The target is a cob(I)yrinic acid a,c-diamide adenosyltransferase from Eubacteriales, or possibly one domain of it, and the binder is a nanobody.

Target sequence: MNKGMIHIYCGNGKGKTTAAVGLCARFAGSGKNALFAYFLKGQNSSEIPSLQKLGVTIIKPVQPKKFIPYMNEWELAECKQAQRLCIREITDLLKTGEYGMLVLDEILDAVSLNIIEETDVLSIIKNYPDTEVVLTGRNPSPALADIADYISRIEPVRHPYEKGISARLGIEY

Starting nanobody: QVQLQESGGGLVQAGGSLRLSCAVSGIFEKINFWYWYRQAPGKQRELVAIIGITLSTEYADSAKGRFTISRDNTKNTVYLQMDNLKPEDTAVYYCNAQTVFDGYWGQGTQVTVSS

Computed backbone of the complex, before any changes:
Amino acid sequence: MNKGMIHIYCGNGKGKTTAAVGLCARFAGSGKNALFAYFLKGQNSSEIPSLQKLGVTIIKPVQPKKFIPYMNEWELAECKQAQRLCIREITDLLKTGEYGMLVLDEILDAVSLNIIEETDVLSIIKNYPDTEVVLTGRNPSPALADIADYISRIEPVRHPYEKGISARLGIEY
Amino acid sequence: QVQLQESGGGLVQAGGSLRLSCAVSGIFEKINFWYWYRQAPGKQRELVAIIGITLSTEYADSAKGRFTISRDNTKNTVYLQMDNLKPEDTAVYYCNAQTVFDGYWGQGTQVTVSS
């Protein structure tokens, strides 16, 4: 593979992270190294131990305890610092040349909420053109949508939440 | 049982220096991120510095240029070098070790900077 492609899994439906995890597992199964980074993840996800067993490198900063609109100035600054350090960690690991895939889970939301600078994401893509890059979140910015090779939009047709069923271990998280 | 032990706090005159250490024992997971927090009397706990596994760092504005975070993975230890200390740096300093799954807190060490 001479050049990595850019994938976006977006939309309001369930399955964006699951699709990225599935693609990452396939990539790892090909014998190549993948880096999976979580942004704004409030809860541990049950796929993480499985990805680690596949040899996937996980980056997950401290979890925010509140939704961003409810954060005070100090909590927001801490959240930004932790998420932005994650970007520098990713860059340092990519410089080794050891990783063929990078998954940025919920990065589109981090960008839209100004937690992560869009230019930092664009720079990673530009500077590491041989790396397959996977972005997930609700809506890509116009710039990110413009550079993507794959865009898959997942929309809910039906969801158990409408019947009062909460998130379940091993399914939603 | 995971235990974190801070050390190196104490009383210092303004303009002086201190080096805090925090060692963890009983942990079998890789520590991805180390954090230093501080809490002054009557104030909220605030982040001071972060260091990741690649040794990349992030600092609060109040700490930039004066404080340096470092880590020694062979000793499972994080350090905070604090230079040019000011009375407003007086606080209890806490370390936090964050794995992929869990975060662990130390009990804190007092730093007092006199005028």

The site combines a helical face running from the target's E75 to L93, a stretch of strand and loop from I58 to V62, and a patch around N44, I48, P49 and Q52. Residues are numbered sequentially along each chain, not by an antibody scheme. All structures and changes in binding here are predicted, not measured. Each design mutates the best nanobody so far, called the incumbent, and is compared with it.

Is predicted binding tighter or looser after F28→D and F101→L?

Result: Tighter, and this design becomes the incumbent. Position 28 in CDR1 has no steady contact with either side chain. In CDR3, the nanobody's F101 lay against the target's I48, P49 and Q52. Leucine keeps the backbone hydrogen bond to the target's N44 and settles against N44 and I48. The smaller side chain may fit this patch better, though the two mutations cannot be separated.

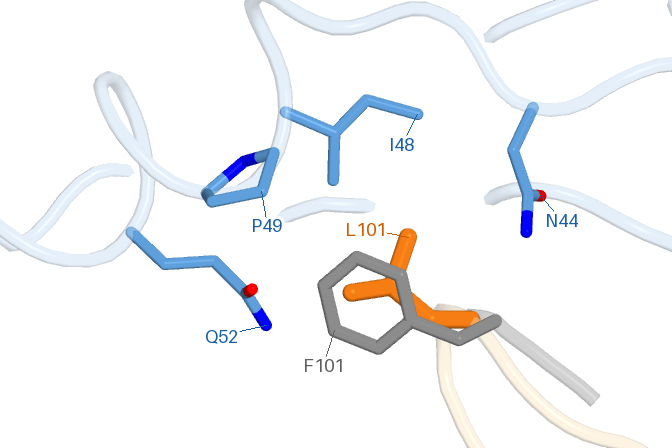
F101→L beside the target's N44, I48, P49 and Q52, with the old side chain gray, the new one orange and target residues blue. Dashes in these pictures mark polar contacts in a single prediction; the text goes by what most predictions agree on, which may be fewer bonds.

What is the computed verdict on F33→I and G52→P?

Result: Strongly detrimental, and the nanobody can no longer be placed reliably. Its F33 in CDR1 spanned the target's I59, P61, L85 and E89, a reach isoleucine probably lacks. Its G52 in CDR2 only grazed the target's L85 and E89, but proline may forbid a backbone shape that glycine allows.

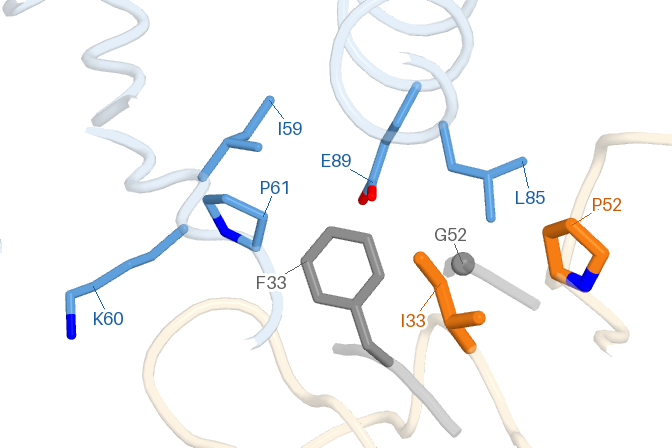
F33→I and G52→P with the target's I59, K60, P61, L85 and E89.

Going by predicted binding, would I regret ordering I53→V and Y59→F?

Result: Not really; it is about unchanged, and the incumbent stays. These CDR2 positions hydrogen-bond through their backbones, 53 to the target's E89 and 59 to its Q81. Both bonds survive, as expected when conservative mutations alter only side chains.

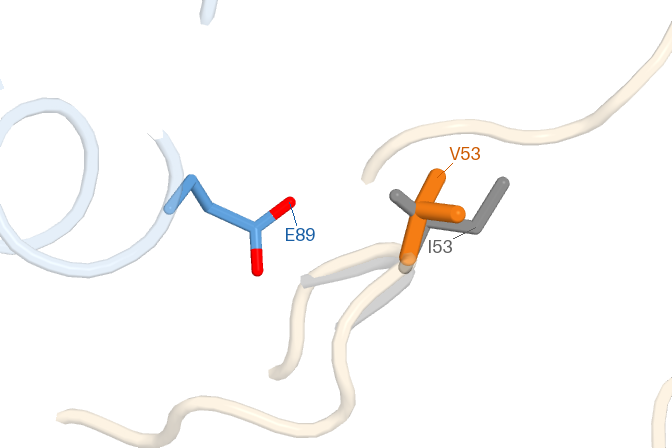
I53→V beside the target's E89.

Does modelled binding tighten or loosen after I51→V, Q98→T and V100→I?

Result: It loosens, so the design is dropped. The nanobody's position 51 still just brushes the target's L85, and 98 in CDR3 still rests on the target's V62. Isoleucine at 100 extends from the target's I58 to I48 and Q52. The contacts do not explain the loss, but they show that touching more residues need not help.

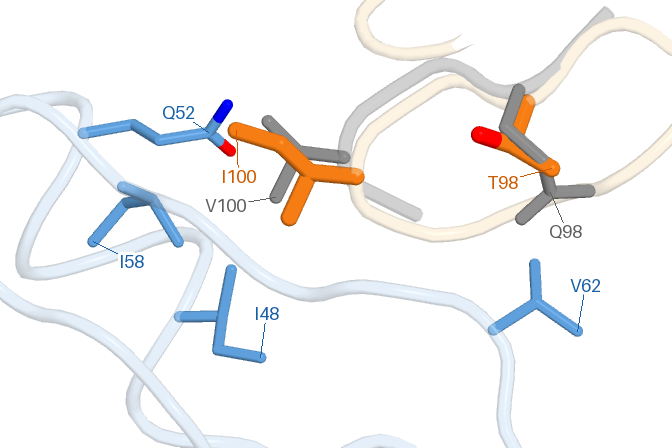
V100→I and Q98→T with the target's I48, Q52, I58 and V62.

What is the predicted verdict on S56→I and E58→I?

Result: Very detrimental, with no trustworthy binding mode. In CDR2, S56 hydrogen-bonded to the target's D92, while E58 formed a salt bridge with the target's R88 and lay against Q81, L85 and R88. Isoleucine can make neither polar interaction, which probably suits this charged part of the helix poorly.

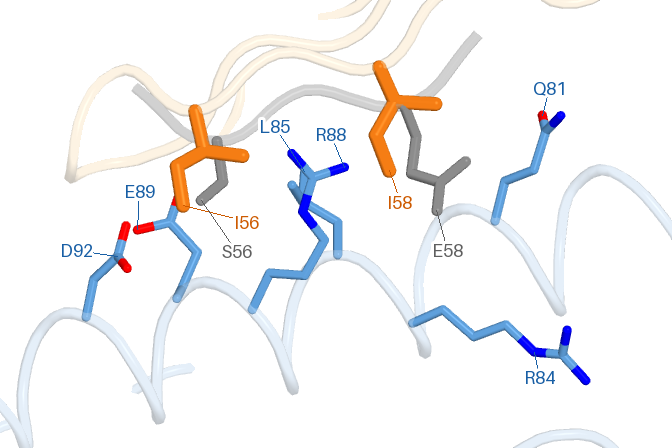
E58→I and S56→I with the target's Q81, R84, L85, R88, E89 and D92.

Would the prediction make me regret ordering Y35→D and E58→H?

Result: Probably; binding is expected to be far worse, and the complex becomes uncertain. The nanobody's Y35 in CDR1 leaned on the target's V62 and hydrogen-bonded to its backbone. Aspartate is probably too short for that, and histidine at 58 lacks the negative charge that paired with the target's R88. Either loss could be responsible.

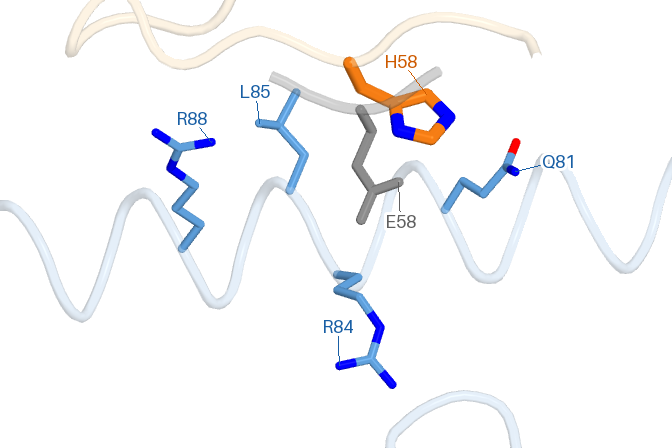
E58→H with the target's Q81, R84, L85 and R88.

Should I expect tighter or looser binding after I51→P and L55→Y?

Result: Much looser in the model, which finds no convincing placement. These CDR2 residues had only glancing contacts, I51 with the target's L85 and L55 with its E89, so lost contacts explain little. Proline may distort the start of the loop, or tyrosine may crowd its turn.

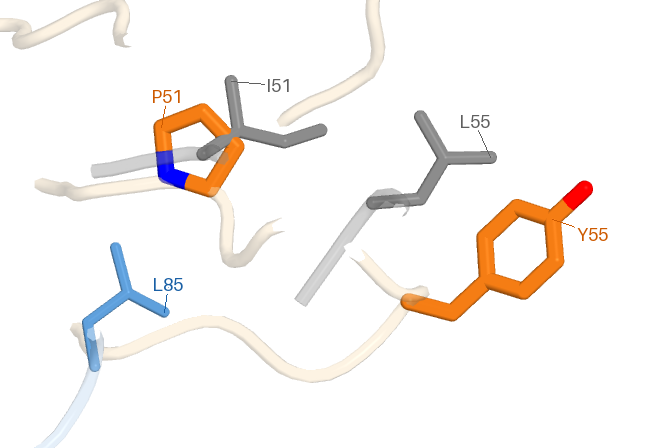
L55→Y and I51→P laid onto the incumbent's pose near the target's L85.

What is the modelled verdict on F33→M, L55→I and Q98→D?

Result: Detrimental, and the incumbent stays. Methionine at 33 keeps the target's P61 and L85 but loses I59 and E89, suggesting that a flexible chain covers this surface less well than a ring. Aspartate at 98 leaves the target's V62 and merely skims K60, while position 55 remains marginal. The two contact losses are plausible contributors.

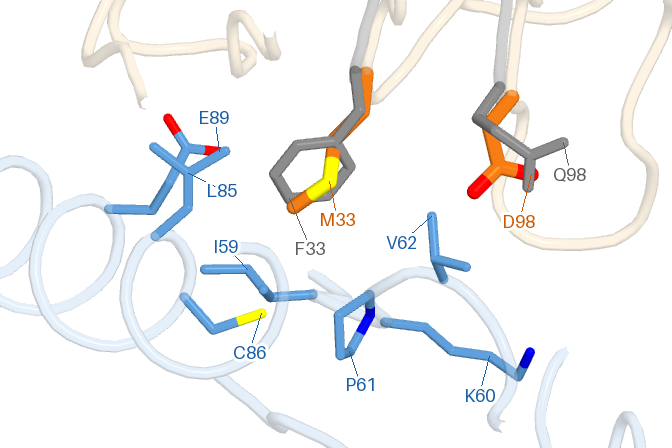
F33→M and Q98→D with the target's I59, K60, P61, V62, L85, C86 and E89.

On computed binding, are Y35→F and L101→F something I'd regret ordering?

Result: Probably; it gets worse. Phenylalanine at 35 still meets the target's V62 but has no hydroxyl to bond with its backbone. F101 returns to the target's I48, P49 and Q52. Elsewhere, the nanobody's V100 gains the target's I48 and its F33 loses the target's I59. The missing hydrogen bond may matter, but so may reversing a mutation from an earlier improvement.

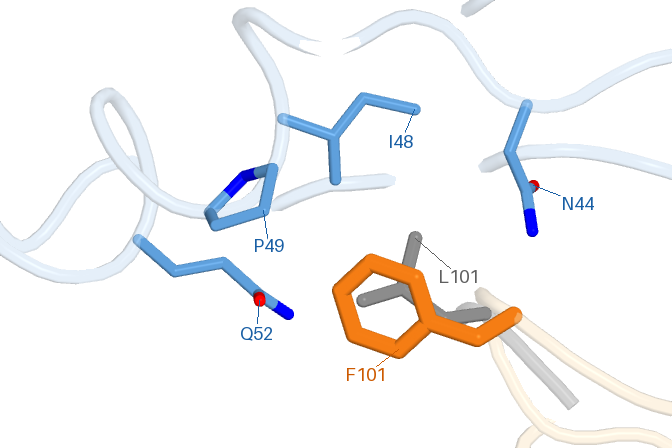
L101→F with the target's N44, I48, P49 and Q52.

Is binding predicted to be tighter or looser after N32→L and V100→A?

Result: Tighter, giving a new incumbent. In CDR1, N32 hardly reached the target's I58, whereas leucine lies against the target's I59 and K60. Alanine at 100 keeps the contact with the target's I58 using less bulk. Nearby, the nanobody's F33 gains the target's K60, and L101 shifts from the target's N44 side of the patch toward P49. In the framework, Y37 lets go of the target's E78 as L47 forms a backbone hydrogen bond to it. Added packing and extra room may together let the nanobody reseat.

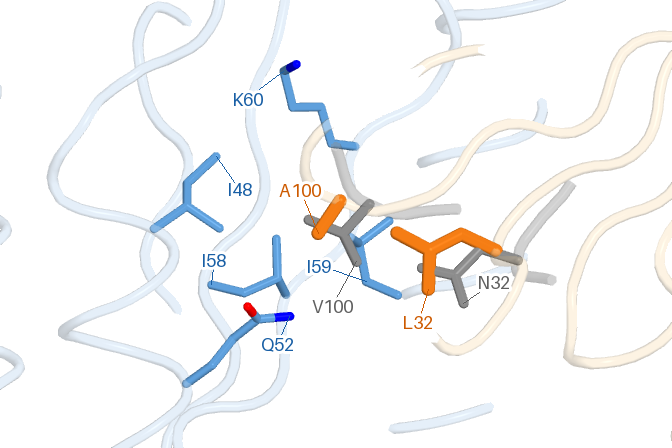
V100→A and N32→L with the target's I48, Q52, I58, I59 and K60.

What verdict is predicted for Y35→L, S56→G and Y59→R?

Result: Heavily detrimental, leaving no dependable pose. Leucine at 35 cannot hydrogen-bond to the backbone of the target's V62, and glycine at 56 has no hydroxyl for the target's D92. Arginine at 59 could in principle keep its backbone bond to the target's Q81, but adds positive charge by a helix that carries R88. Any of these could contribute.

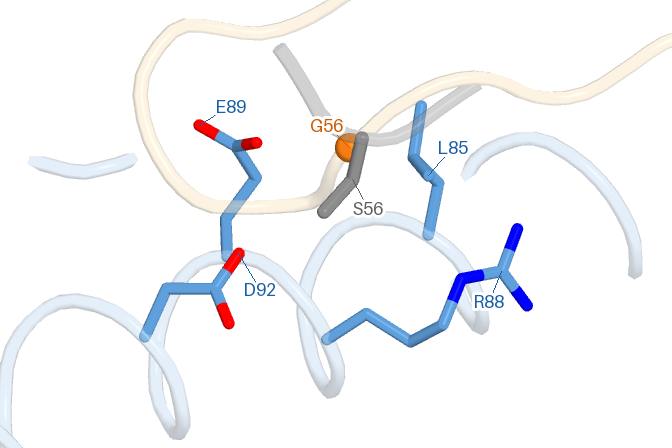
S56→G laid onto the incumbent's pose with the target's L85, R88, E89 and D92.

Would I regret ordering L32→G and T54→K, judging by modelled binding?

Result: Not really; it is about the same, and the incumbent is kept. Glycine at 32 gives up the target's I59 and K60. In CDR2, lysine at 54 retains the backbone bond to the target's E89 and the packing on E89, D92 and L93, but loses threonine's side-chain hydrogen bonds. The nanobody's S56 also loses its bond to the target's D92. In exchange, its F33, Q44 and L55 backbone gain the target's C86, E75 and E89, respectively. Gains may offset losses, and none of the lost contacts appears indispensable.

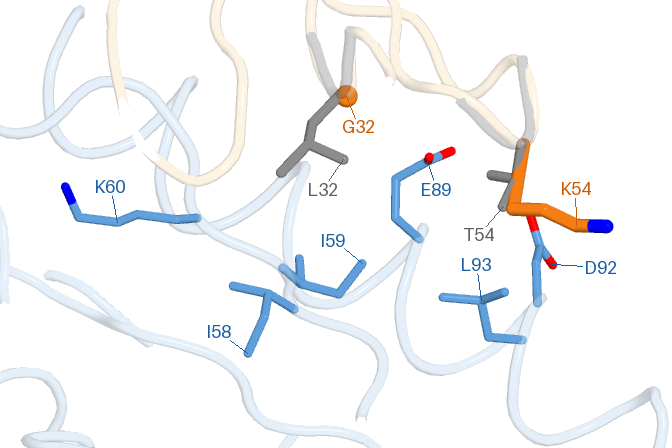
T54→K and L32→G with the target's I58, I59, K60, E89, D92 and L93.

Is computed binding tighter or looser after E29→Q, L55→G and S56→N?

Result: Tighter, and all three mutations enter the incumbent. Position 29 in CDR1, previously without a steady partner, now hydrogen-bonds to the target's Q52. Asparagine at 56 keeps serine's bond to the target's D92, adds side-chain and backbone bonds to E89, and nestles against L85, R88 and E89. Its amide suits these acidic neighbors, and glycine at 55, still scarcely in contact, may help the turn position it. The nanobody's F33 also reaches the target's C86, while its Q44 and E58 bond to the target's E75 and Q81. No single mutation can be credited.

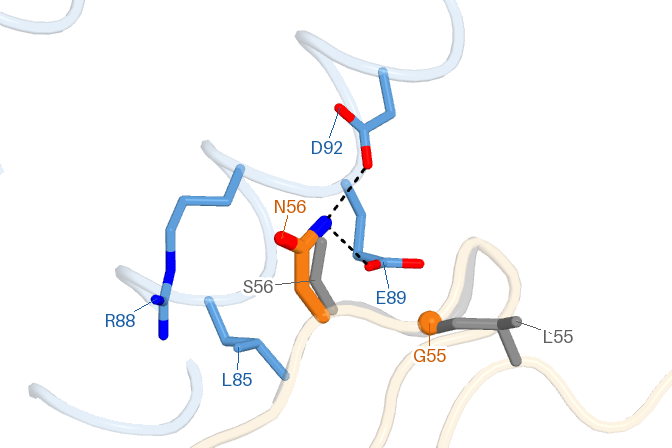
S56→N and L55→G with the target's L85, R88, E89 and D92.

What is the computed verdict on F33→D, G52→P and Q98→R?

Result: Severely detrimental, with no reliable docked arrangement. Aspartate at 33 puts a charge where the ring covered the target's I59, K60, P61, L85, C86 and E89, a largely nonpolar surface with an acid at its edge. Proline again restricts CDR2, and arginine at 98 brings bulk and charge where glutamine rested on the target's P61 and V62. Each is a plausible cause.

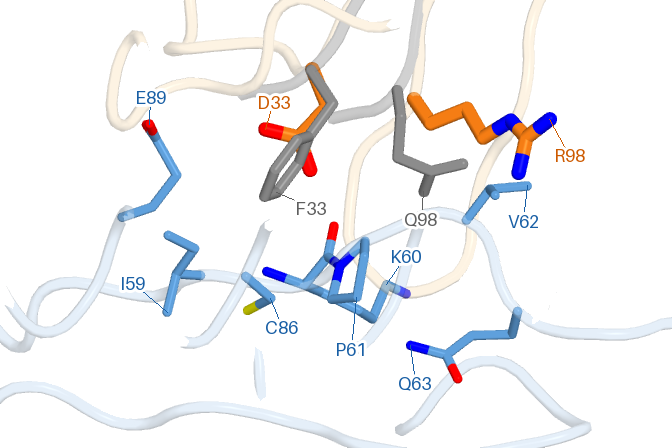
F33→D and Q98→R laid onto the incumbent's pose with the target's I59, K60, P61, V62, Q63, C86 and E89.

Are G52→Y and L101→F something I'd regret ordering, as far as predicted binding goes?

Result: Probably; it gets far worse, and the pose is unresolved. The nanobody's G52 sits close to the target's L85 and E89, where tyrosine may have no room. Phenylalanine would replace leucine against the target's I48 and P49. Earlier designs docked with F101, so position 52 is the likelier culprit, though that is an inference.

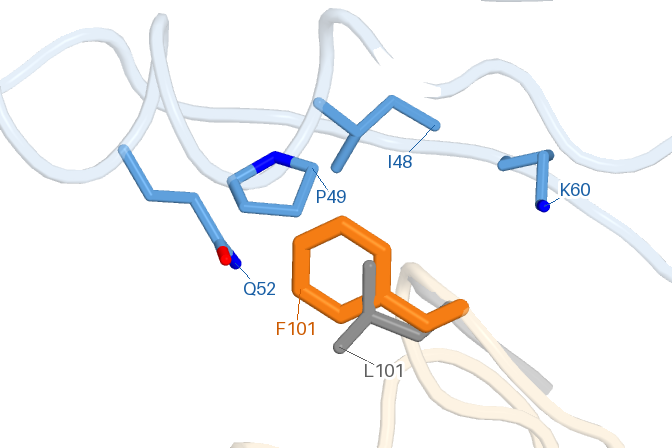
L101→F laid onto the incumbent's pose with the target's I48, P49, Q52 and K60.

Does the model give tighter or looser binding after L32→I and F33→L?

Result: Looser, so the incumbent stands. Isoleucine at 32 keeps the target's I59, but leucine at 33 retains only P61 from the ring's broad footprint. The nanobody's A100 also loses a backbone bond to the target's K60, although its E58 gains packing on the target's L85 and R88. As with methionine, a nonpolar side chain alone seems unable to replace the ring.

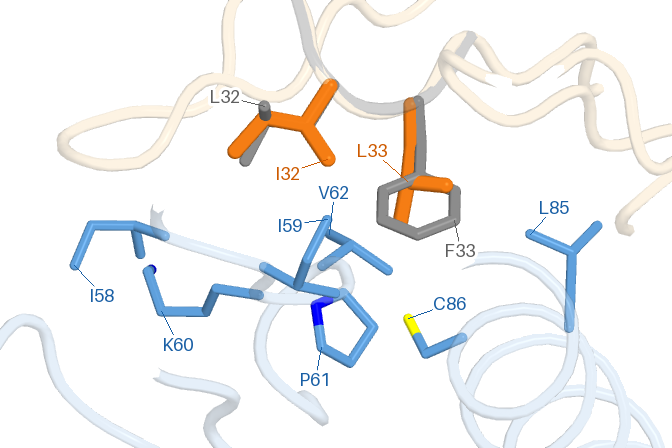
F33→L and L32→I with the target's I58, I59, K60, P61, V62, L85 and C86.

The best design overall carries F28→D, E29→Q, N32→L, L55→G, S56→N, V100→A and F101→L. It is predicted to bind far better than the start, with a confidently modelled interface.

Final nanobody: QVQLQESGGGLVQAGGSLRLSCAVSGIDQKILFWYWYRQAPGKQRELVAIIGITGNTEYADSAKGRFTISRDNTKNTVYLQMDNLKPEDTAVYYCNAQTALDGYWGQGTQVTVSS

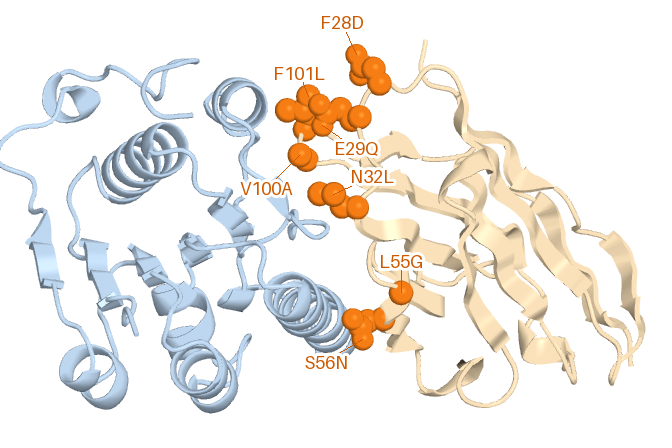
The whole final complex, with the target pale blue, the nanobody pale orange and side chains that differ from the start as orange spheres.

The predictions favor a nanobody with phenylalanine at 33, bridging the target's I59–P61 stretch and the helix at L85, and tyrosine at 35, bonding to the backbone of the target's V62. Along the helix they favor polar CDR2 side chains: asparagine at 56 for the target's E89 and D92, and glutamate at 58 for its R88. The nanobody's L47 and I50, never varied, supply nonpolar packing around the target's Q81.

At the edges, the favored design has glutamine at 29 for the target's Q52, glutamine at 98 against its P61 and V62, and compact nonpolar residues at 100 and 101 for its I58, I48 and P49. The nanobody's positions 32 and 54 look more forgiving, and 53 and 59 accept conservative mutations.

The predictions argue against replacing the ring at 33, removing the hydroxyl at 35 or the charge at 58, adding bulk at 100 or 101, and putting proline at 51 or either proline or tyrosine in place of G52. Because mutations always came in groups, these preferences are inferred from combinations.